User: What surface does this minibinder cover on its target, a ribosomal protein S18 acetylase RimI-like enzyme from Actinomycetes?

Target: MISGLSLPVVVSARGADVLVRRAVPDDLHAVIRLLADDPVSAGRGDVAGDEDVDAYASALGRIVDDPSNDLVVAQDRDGAVVGTLQLTVVPGMARRGSTRLLVEAVRVASTERSSGIGSALMRWVVDGAAVELRTPLVQLTSDAARTDAHRFYLRLGFVDSHVGFKYAVTLPDSPSR

Starting binder: SFEKRKALYSNPEYQRLVKQYYATYLKVDAARKSGDGKADPKDVARLKRLAEQAAAIKKKVLQ

Modelled complex:
Amino acid sequence: MISGLSLPVVVSARGADVLVRRAVPDDLHAVIRLLADDPVSAGRGDVAGDEDVDAYASALGRIVDDPSNDLVVAQDRDGAVVGTLQLTVVPGMARRGSTRLLVEAVRVASTERSSGIGSALMRWVVDGAAVELRTPLVQLTSDAARTDAHRFYLRLGFVDSHVGFKYAVTLPDSPSR
Amino acid sequence: SFEKRKALYSNPEYQRLVKQYYATYLKVDAARKSGDGKADPKDVARLKRLAEQAAAIKKKVLQ
């Protein structure tokens, strides 16, 4: 269970140490800012703002309440939230019933992108969290436009062996809209 | 400091209050999105009390 993961932990980056921990309600606005600080999302119109606060609060609550899911933040010595990622433990029928650790929404503050925090977080995921959770596969997808991120994950030892497909589903409107 | 923040985020009572806050938030949120759009006043009051209790532990640990 992801709730049994040993957190908080201090993770050492080349430029600074960070405290890696589960997100708490006070982190909501910092997480929204990290999601908004992303030019690829902005380019496709996926821009987080204050008008979305209730939607993000609801999503955060659902993530933290789910025993297979959590949102993790990285906090610097001054108390600033400088990174985030979402972890999901996914049971599978494939690979003899093996369990995966899915990583999503990886963000590091633009002011910290040369500090090695992203590398330190992902090494903690693959060498720490995945080992503790006994998940033999760590999986992520990355937007095709994120070429720097692709090089980053390849350097860490990820392989780009699969193609990701997305389908936009049209949902029925509410009768009282 | 990292030492005080580690103590806070590993504090079992703080962890419990945070989990109860999220569970209560989801109940309030679901109620506001259905029926007459009103949450139970007891749940709203509980949400406020949980936030206050968590803030008190945070203040005590980080001082």

Advisor: The binder's first helix lies across target strands and loops around P8, V10 and L19. Its second covers target V24, P25 and a helical face from A57 to D65, and its third reaches target D26. All structures and binding effects here come from evaluating computer-built interfaces, not from measurement. Each variant is compared with the parent sequence, the best design so far.

User: Binder Y9 rests against target P8, R21 and V24. What does Y9D do?

Advisor: It ranks far lower, and no reliable pose emerges. A short, charged side chain probably covers this largely nonpolar patch poorly.

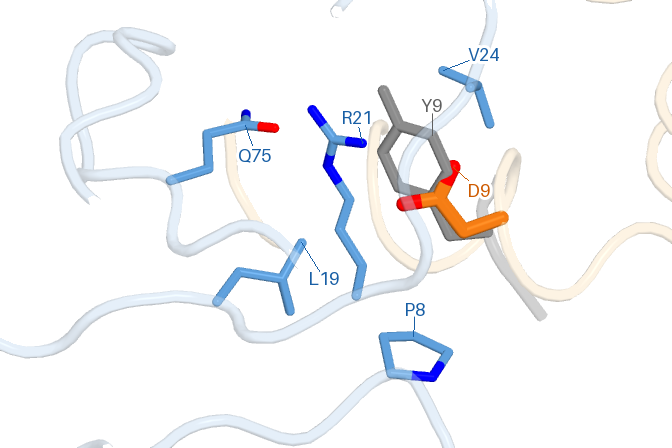
Y9D is shown near target P8, R21 and V24, with the old side chain gray, the new one orange and target residues blue. Dashes in these pictures mark polar contacts in a single prediction; the discussion ignores those that don't recur across predictions.

User: Binder Y22 sits among target V24, P25, L60, G61 and V64. What about Y9L/Y22V?

Advisor: The calculation strongly disfavors it and cannot place the binder with confidence. Losing both rings may leave too little bulk, though neither edit is isolated.

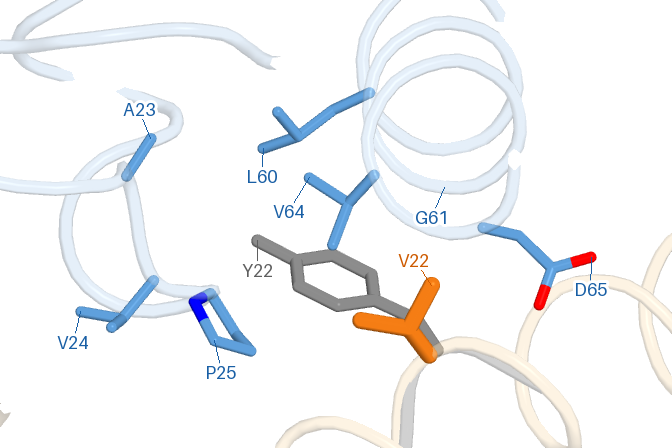
Y22V is overlaid on the earlier pose near target V24, L60 and V64.

User: And F2Q/Y9E/Y21F? Binder F2 contacts target V10, D17, V18, L19, D76 and R77, while binder Y21 touches target P25.

Advisor: Predicted binding is far worse, with no dependable pose. Replacing two first-helix rings with polar groups is a plausible cause.

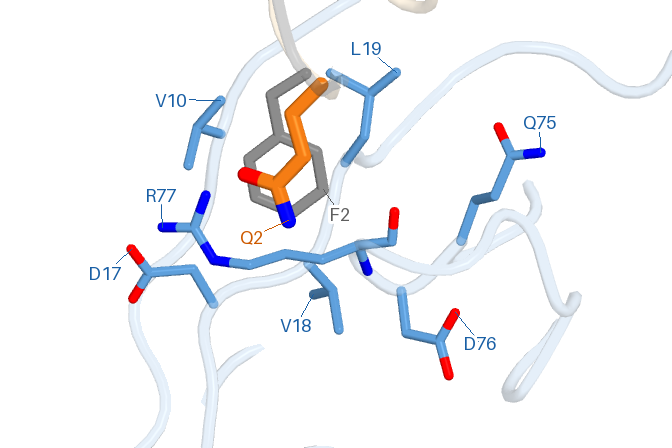
F2Q is overlaid on the earlier pose near target V10, L19 and R77.

User: Binder V18 touches target V24 and P25. How does V18T fare?

Advisor: It ranks higher and becomes the parent sequence. Threonine keeps both contacts, and binder Y22 gains a hydrogen bond to the target V24 backbone, so the benefit may be indirect.

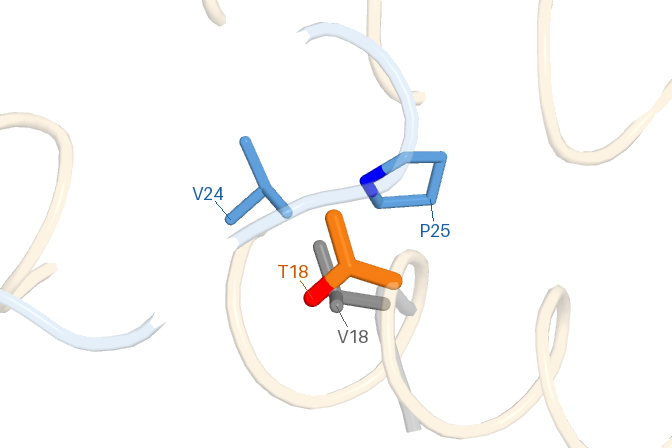
V18T is shown beside target V24 and P25.

User: What about R5I/Y22F? Both old residues hydrogen-bond to target backbone, R5 at R77 and Y22 at A23 and V24.

Advisor: The modelled interface improves, and both edits carry forward. Those bonds go, but I5 touches target Q75 and F22 keeps the ring's nonpolar contacts. Binder K19 reaches target M1, and binder Y25 hydrogen-bonds to target D54. The hydroxyl at 22 seems dispensable, though either edit could supply the gain.

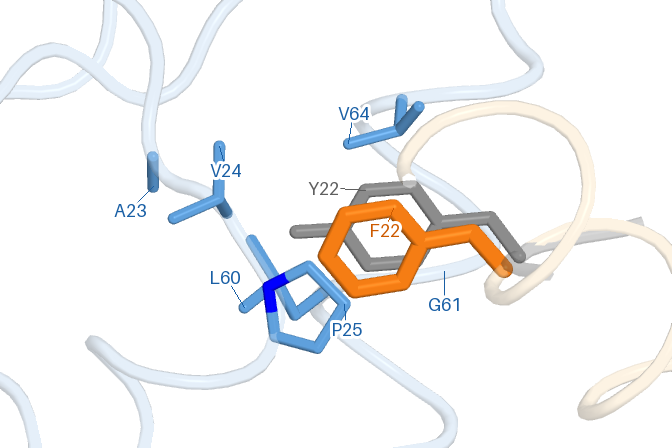
Y22F is shown among target V24, P25, L60 and V64.

User: Binder S10 grazes target P8, and binder K58 forms a salt bridge with target D26. What happens with F2Y/S10D/K58R?

Advisor: It is computed to be very unfavorable. Y2 retains only target V10 and L19, D10 meets target P8, and R58 hardly reaches target D26. Both the reduced packing and the lost bridge may contribute.

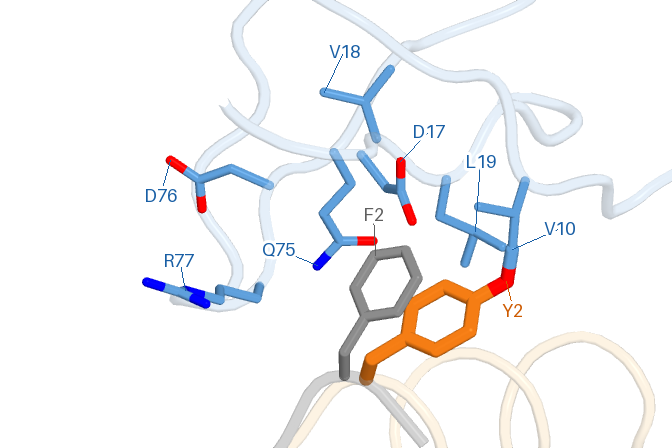
F2Y is shown near target V10, D17, L19 and R77.

User: How does Y21M, at the binder ring touching target P25, compare?

Advisor: It ranks about level, so the parent sequence stays. Methionine also touches target P25, suggesting that this contact needs no ring.

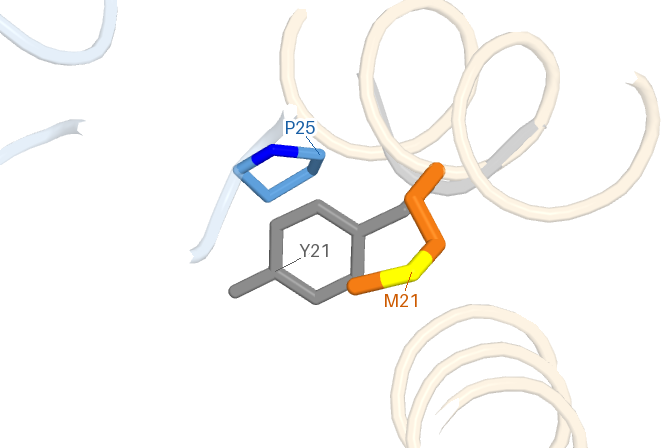
Y21M is shown beside target P25.

User: Binder Y9 now lies against target L19, R21 and V24. What does Y9D do in this background?

Advisor: The modelled interface deteriorates sharply. Aspartate touches target P8 and R21 but leaves L19 and V24. The nearby positive charge apparently cannot make up for the lost nonpolar cover.

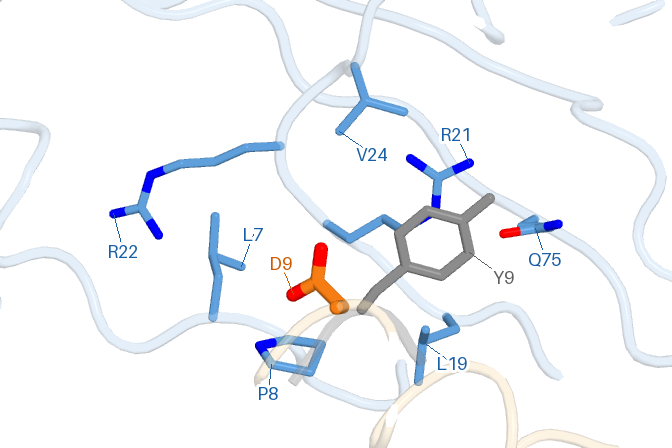
Y9D is shown near target P8, L19, R21 and V24.

User: And S10A/T18V/F22W, at binder residues facing target P8, V24 and P25?

Advisor: This variant ranks lower. A10 meets target P8 and binder V18 keeps threonine's contacts, but W22 loses target V24. The larger ring may fit poorly, and undoing V18T may also cost something.

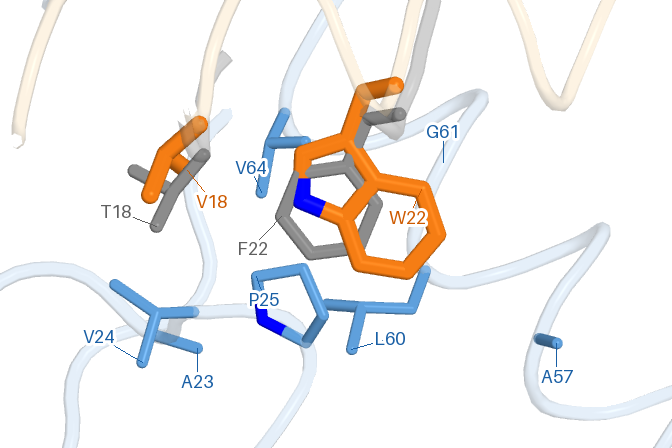
F22W and T18V are shown near target V24, P25 and V64.

User: Binder I5 touches target Q75, while binder Y25 bonds to target D54 and leans on A57 and S58. What about I5R/Y25F?

Advisor: Predicted binding is essentially unchanged, and neither edit is kept. R5 touches target Q75 and G79 and regains the R77 backbone bond, while F25 keeps its packing without the bond to target D54. The effects may be small, or may cancel.

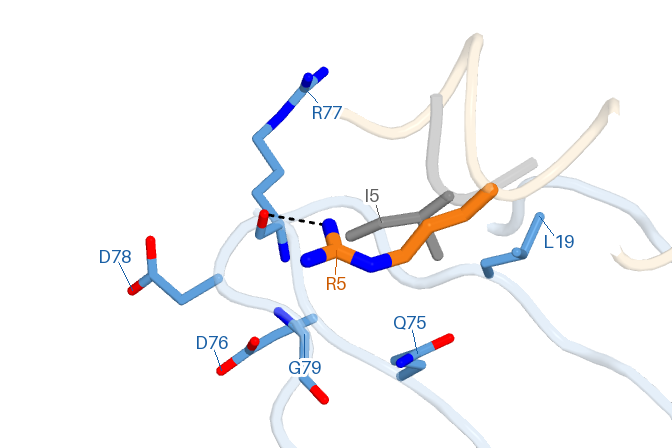
I5R is shown near target Q75, R77 and G79.

User: Binder Y14 skims target V24 and D26, and binder L26 covers target S58, G61, R62 and D65. How does Y14K/T18W/L26N do?

Advisor: It ranks far lower. K14 makes no lasting contact, W18 still touches target V24 and P25, and N26 hydrogen-bonds to target D65 and the G61 backbone. Those bonds apparently fail to offset reduced packing and the loss of binder K58's salt bridge.

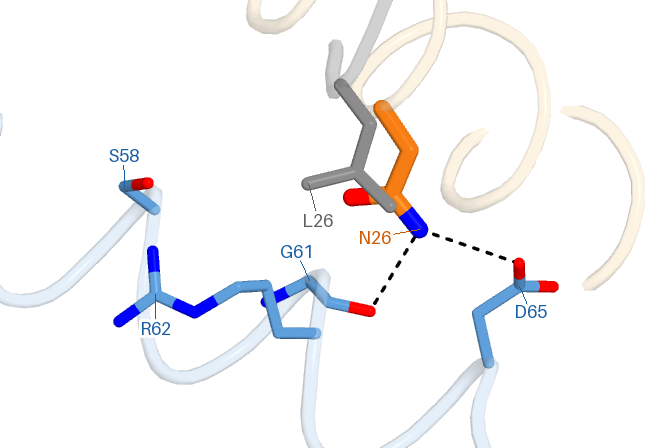
L26N is shown near target S58, G61, R62 and D65.

User: What about F2V/F22W, changing the binder rings against target L19 and V24, respectively?

Advisor: The pair is predicted to bind far worse. V2 keeps only target V10, D17 and R77, and W22 again loses target V24. Valine is probably too small to span phenylalanine's patch, though both edits may matter.

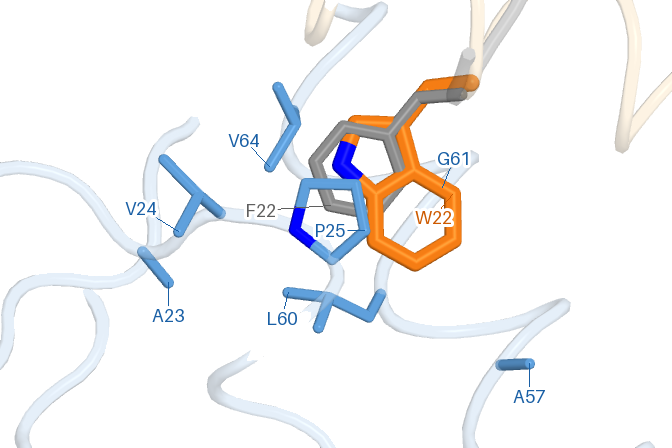
F22W is shown among target V24, P25, L60 and V64.

User: And S10A alone, where serine just brushes target P8?

Advisor: The calculation is indifferent, so the parent sequence stands. Alanine settles against target P8, as does binder Y9, seemingly adding little.

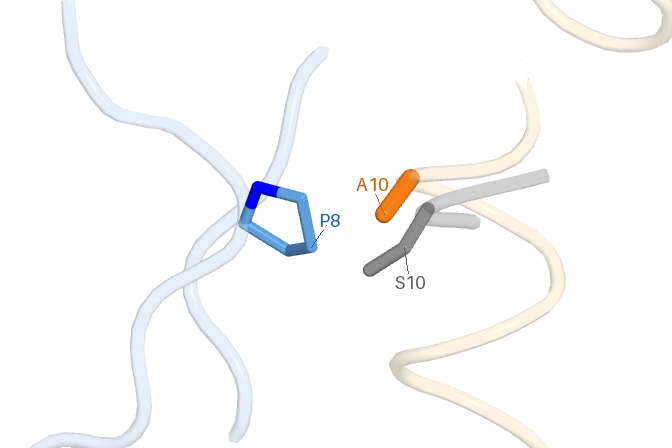
S10A is shown beside target P8.

User: Binder D29 hydrogen-bonds to target S58. What does Y14N/F22I/D29L do, with two rings near target V24 also changed?

Advisor: It is strongly disfavored by the calculation. With no trustworthy pose, contacts cannot explain why, though the lost rings and hydrogen bond are candidates.

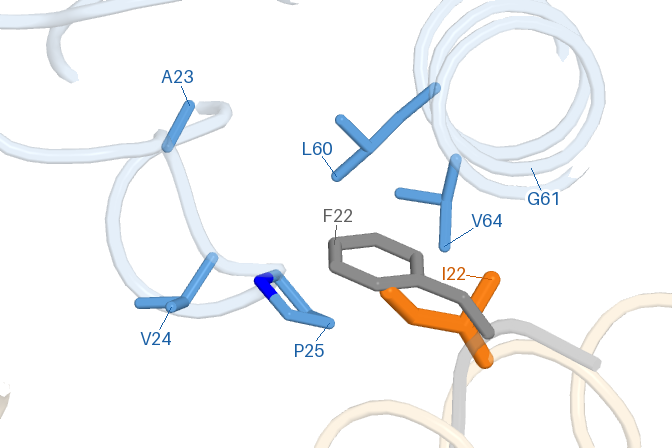
F22I is overlaid on the earlier pose near target V24, L60 and V64.

User: Binder K6 touches target V10 and L19. How does I5N/K6F/Y9Q fare, which also alters the residues against target Q75 and V24?

Advisor: It ranks about the same and is not kept. N5 touches target Q75, F6 covers target P8, V10 and L19, and Q9 meets target P8 and R21. The new ring may compensate for the one removed.

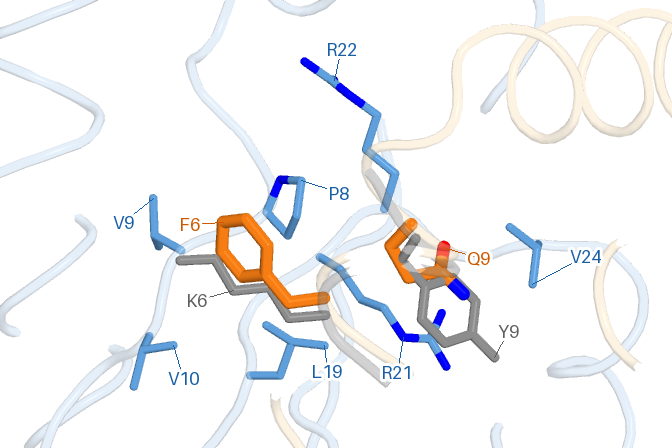
Y9Q and K6F are shown near target P8, V10, L19 and R21.

User: What about K6V/S10A/Y21W, at binder residues facing target L19, P8 and P25, respectively?

Advisor: It is computed to be favorable and becomes the parent sequence. Each new residue contacts that same partner, and binder Y25 adds a bond to the target D54 backbone. Nonpolar side chains plausibly suit these nonpolar partners. S10A alone is neutral, which points to the other edits or the combination.

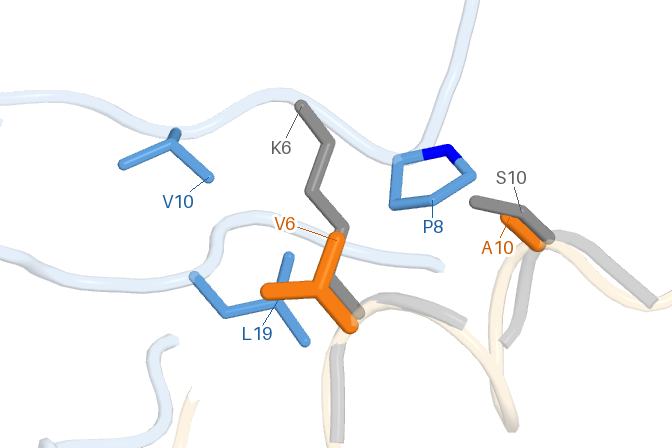
K6V and S10A are shown near target P8, V10 and L19.

User: And I5L/Y9W/Y25N? Binder I5 now only skirts the area around target Q75, binder Y9 covers target L19, R21 and V24, and binder Y25 holds target D54, A57 and S58.

Advisor: The modelled interface deteriorates greatly. L5 touches target Q75, and W9 adds target P8 and a hydrogen bond to Q75. However, N25 loses the bonds to target D54 and most of its packing, which is the likeliest cost.

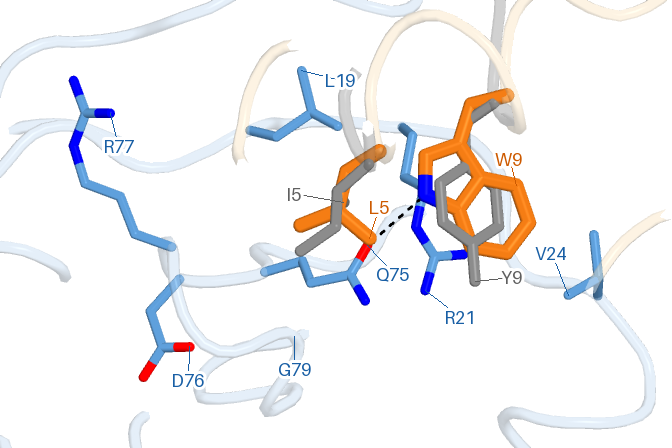
Y9W and I5L are shown near target L19, R21, V24 and Q75.

User: Binder L26 currently lies on target S58, G61 and R62. What does L26R do?

Advisor: It is predicted to bind worse. Arginine gains a salt bridge with target D65 but leaves S58, and its charge may sit poorly beside target R62.

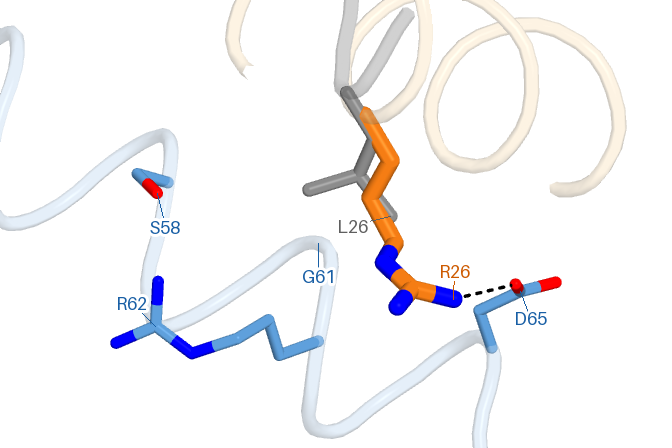
L26R is shown near target S58, G61, R62 and D65.

User: And L26H, replacing the same leucine?

Advisor: It ranks lower. Histidine hydrogen-bonds to target D65 but leaves S58, and binder Y25 loses its bonds to target D54. Leucine's nonpolar fit seems worth more than a polar link here.

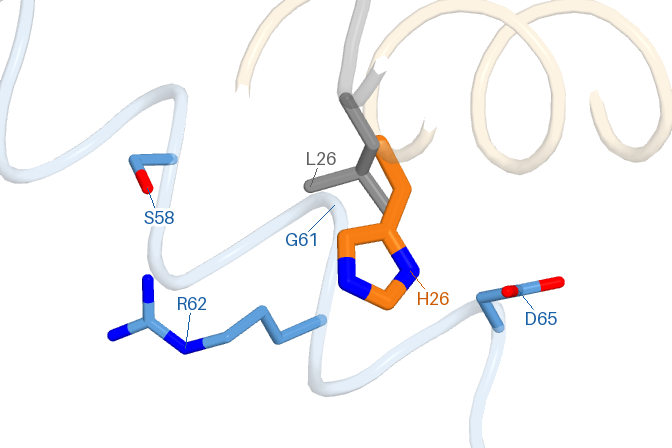
L26H is shown near target S58, G61, R62 and D65.

User: Which design ranks highest overall?

Advisor: The one carrying R5I/K6V/S10A/V18T/Y21W/Y22F ranks far higher than the start and has a confidently predicted interface.

Final binder: SFEKIVALYANPEYQRLTKQWFATYLKVDAARKSGDGKADPKDVARLKRLAEQAAAIKKKVLQ

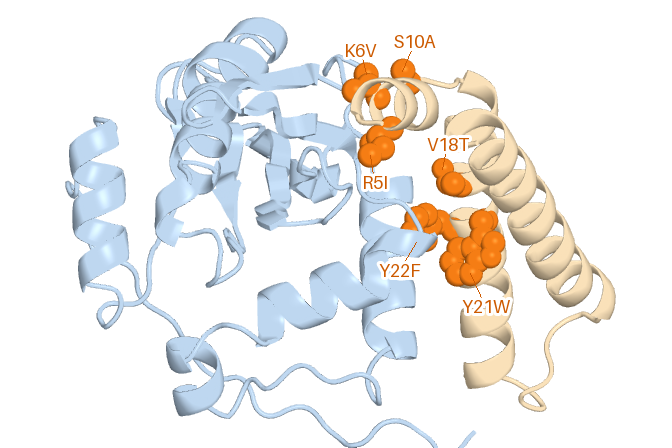
The final complex shows the target in pale blue and the binder in pale orange, with side chains that differ from the start as orange spheres.

User: What does this target want from a binder?

Advisor: The predictions favor well-fitted aromatic rings: binder F2 on the target strands around V10 and L19, binder F22 between target V24 and V64, and binder Y25 over target A57 and S58. Binder Y9 covers target L19, R21 and V24, though a ring at binder position 6 may make up for its loss.

Around these, they favor binder T18 and L26, and nonpolar V6, A10 and W21 as a group. Binder D29 and K58 keep polar links to target S58 and D26, although neither is varied alone. Binder positions 5 and 21 appear tolerant.

On the binder, the predictions disfavor aspartate at 9 and arginine or histidine at 26, even where those two add a bond. Variants that replace F2, put tryptophan or a branched aliphatic residue at 22, or remove the ring at 25 also rank lower, though always alongside other edits.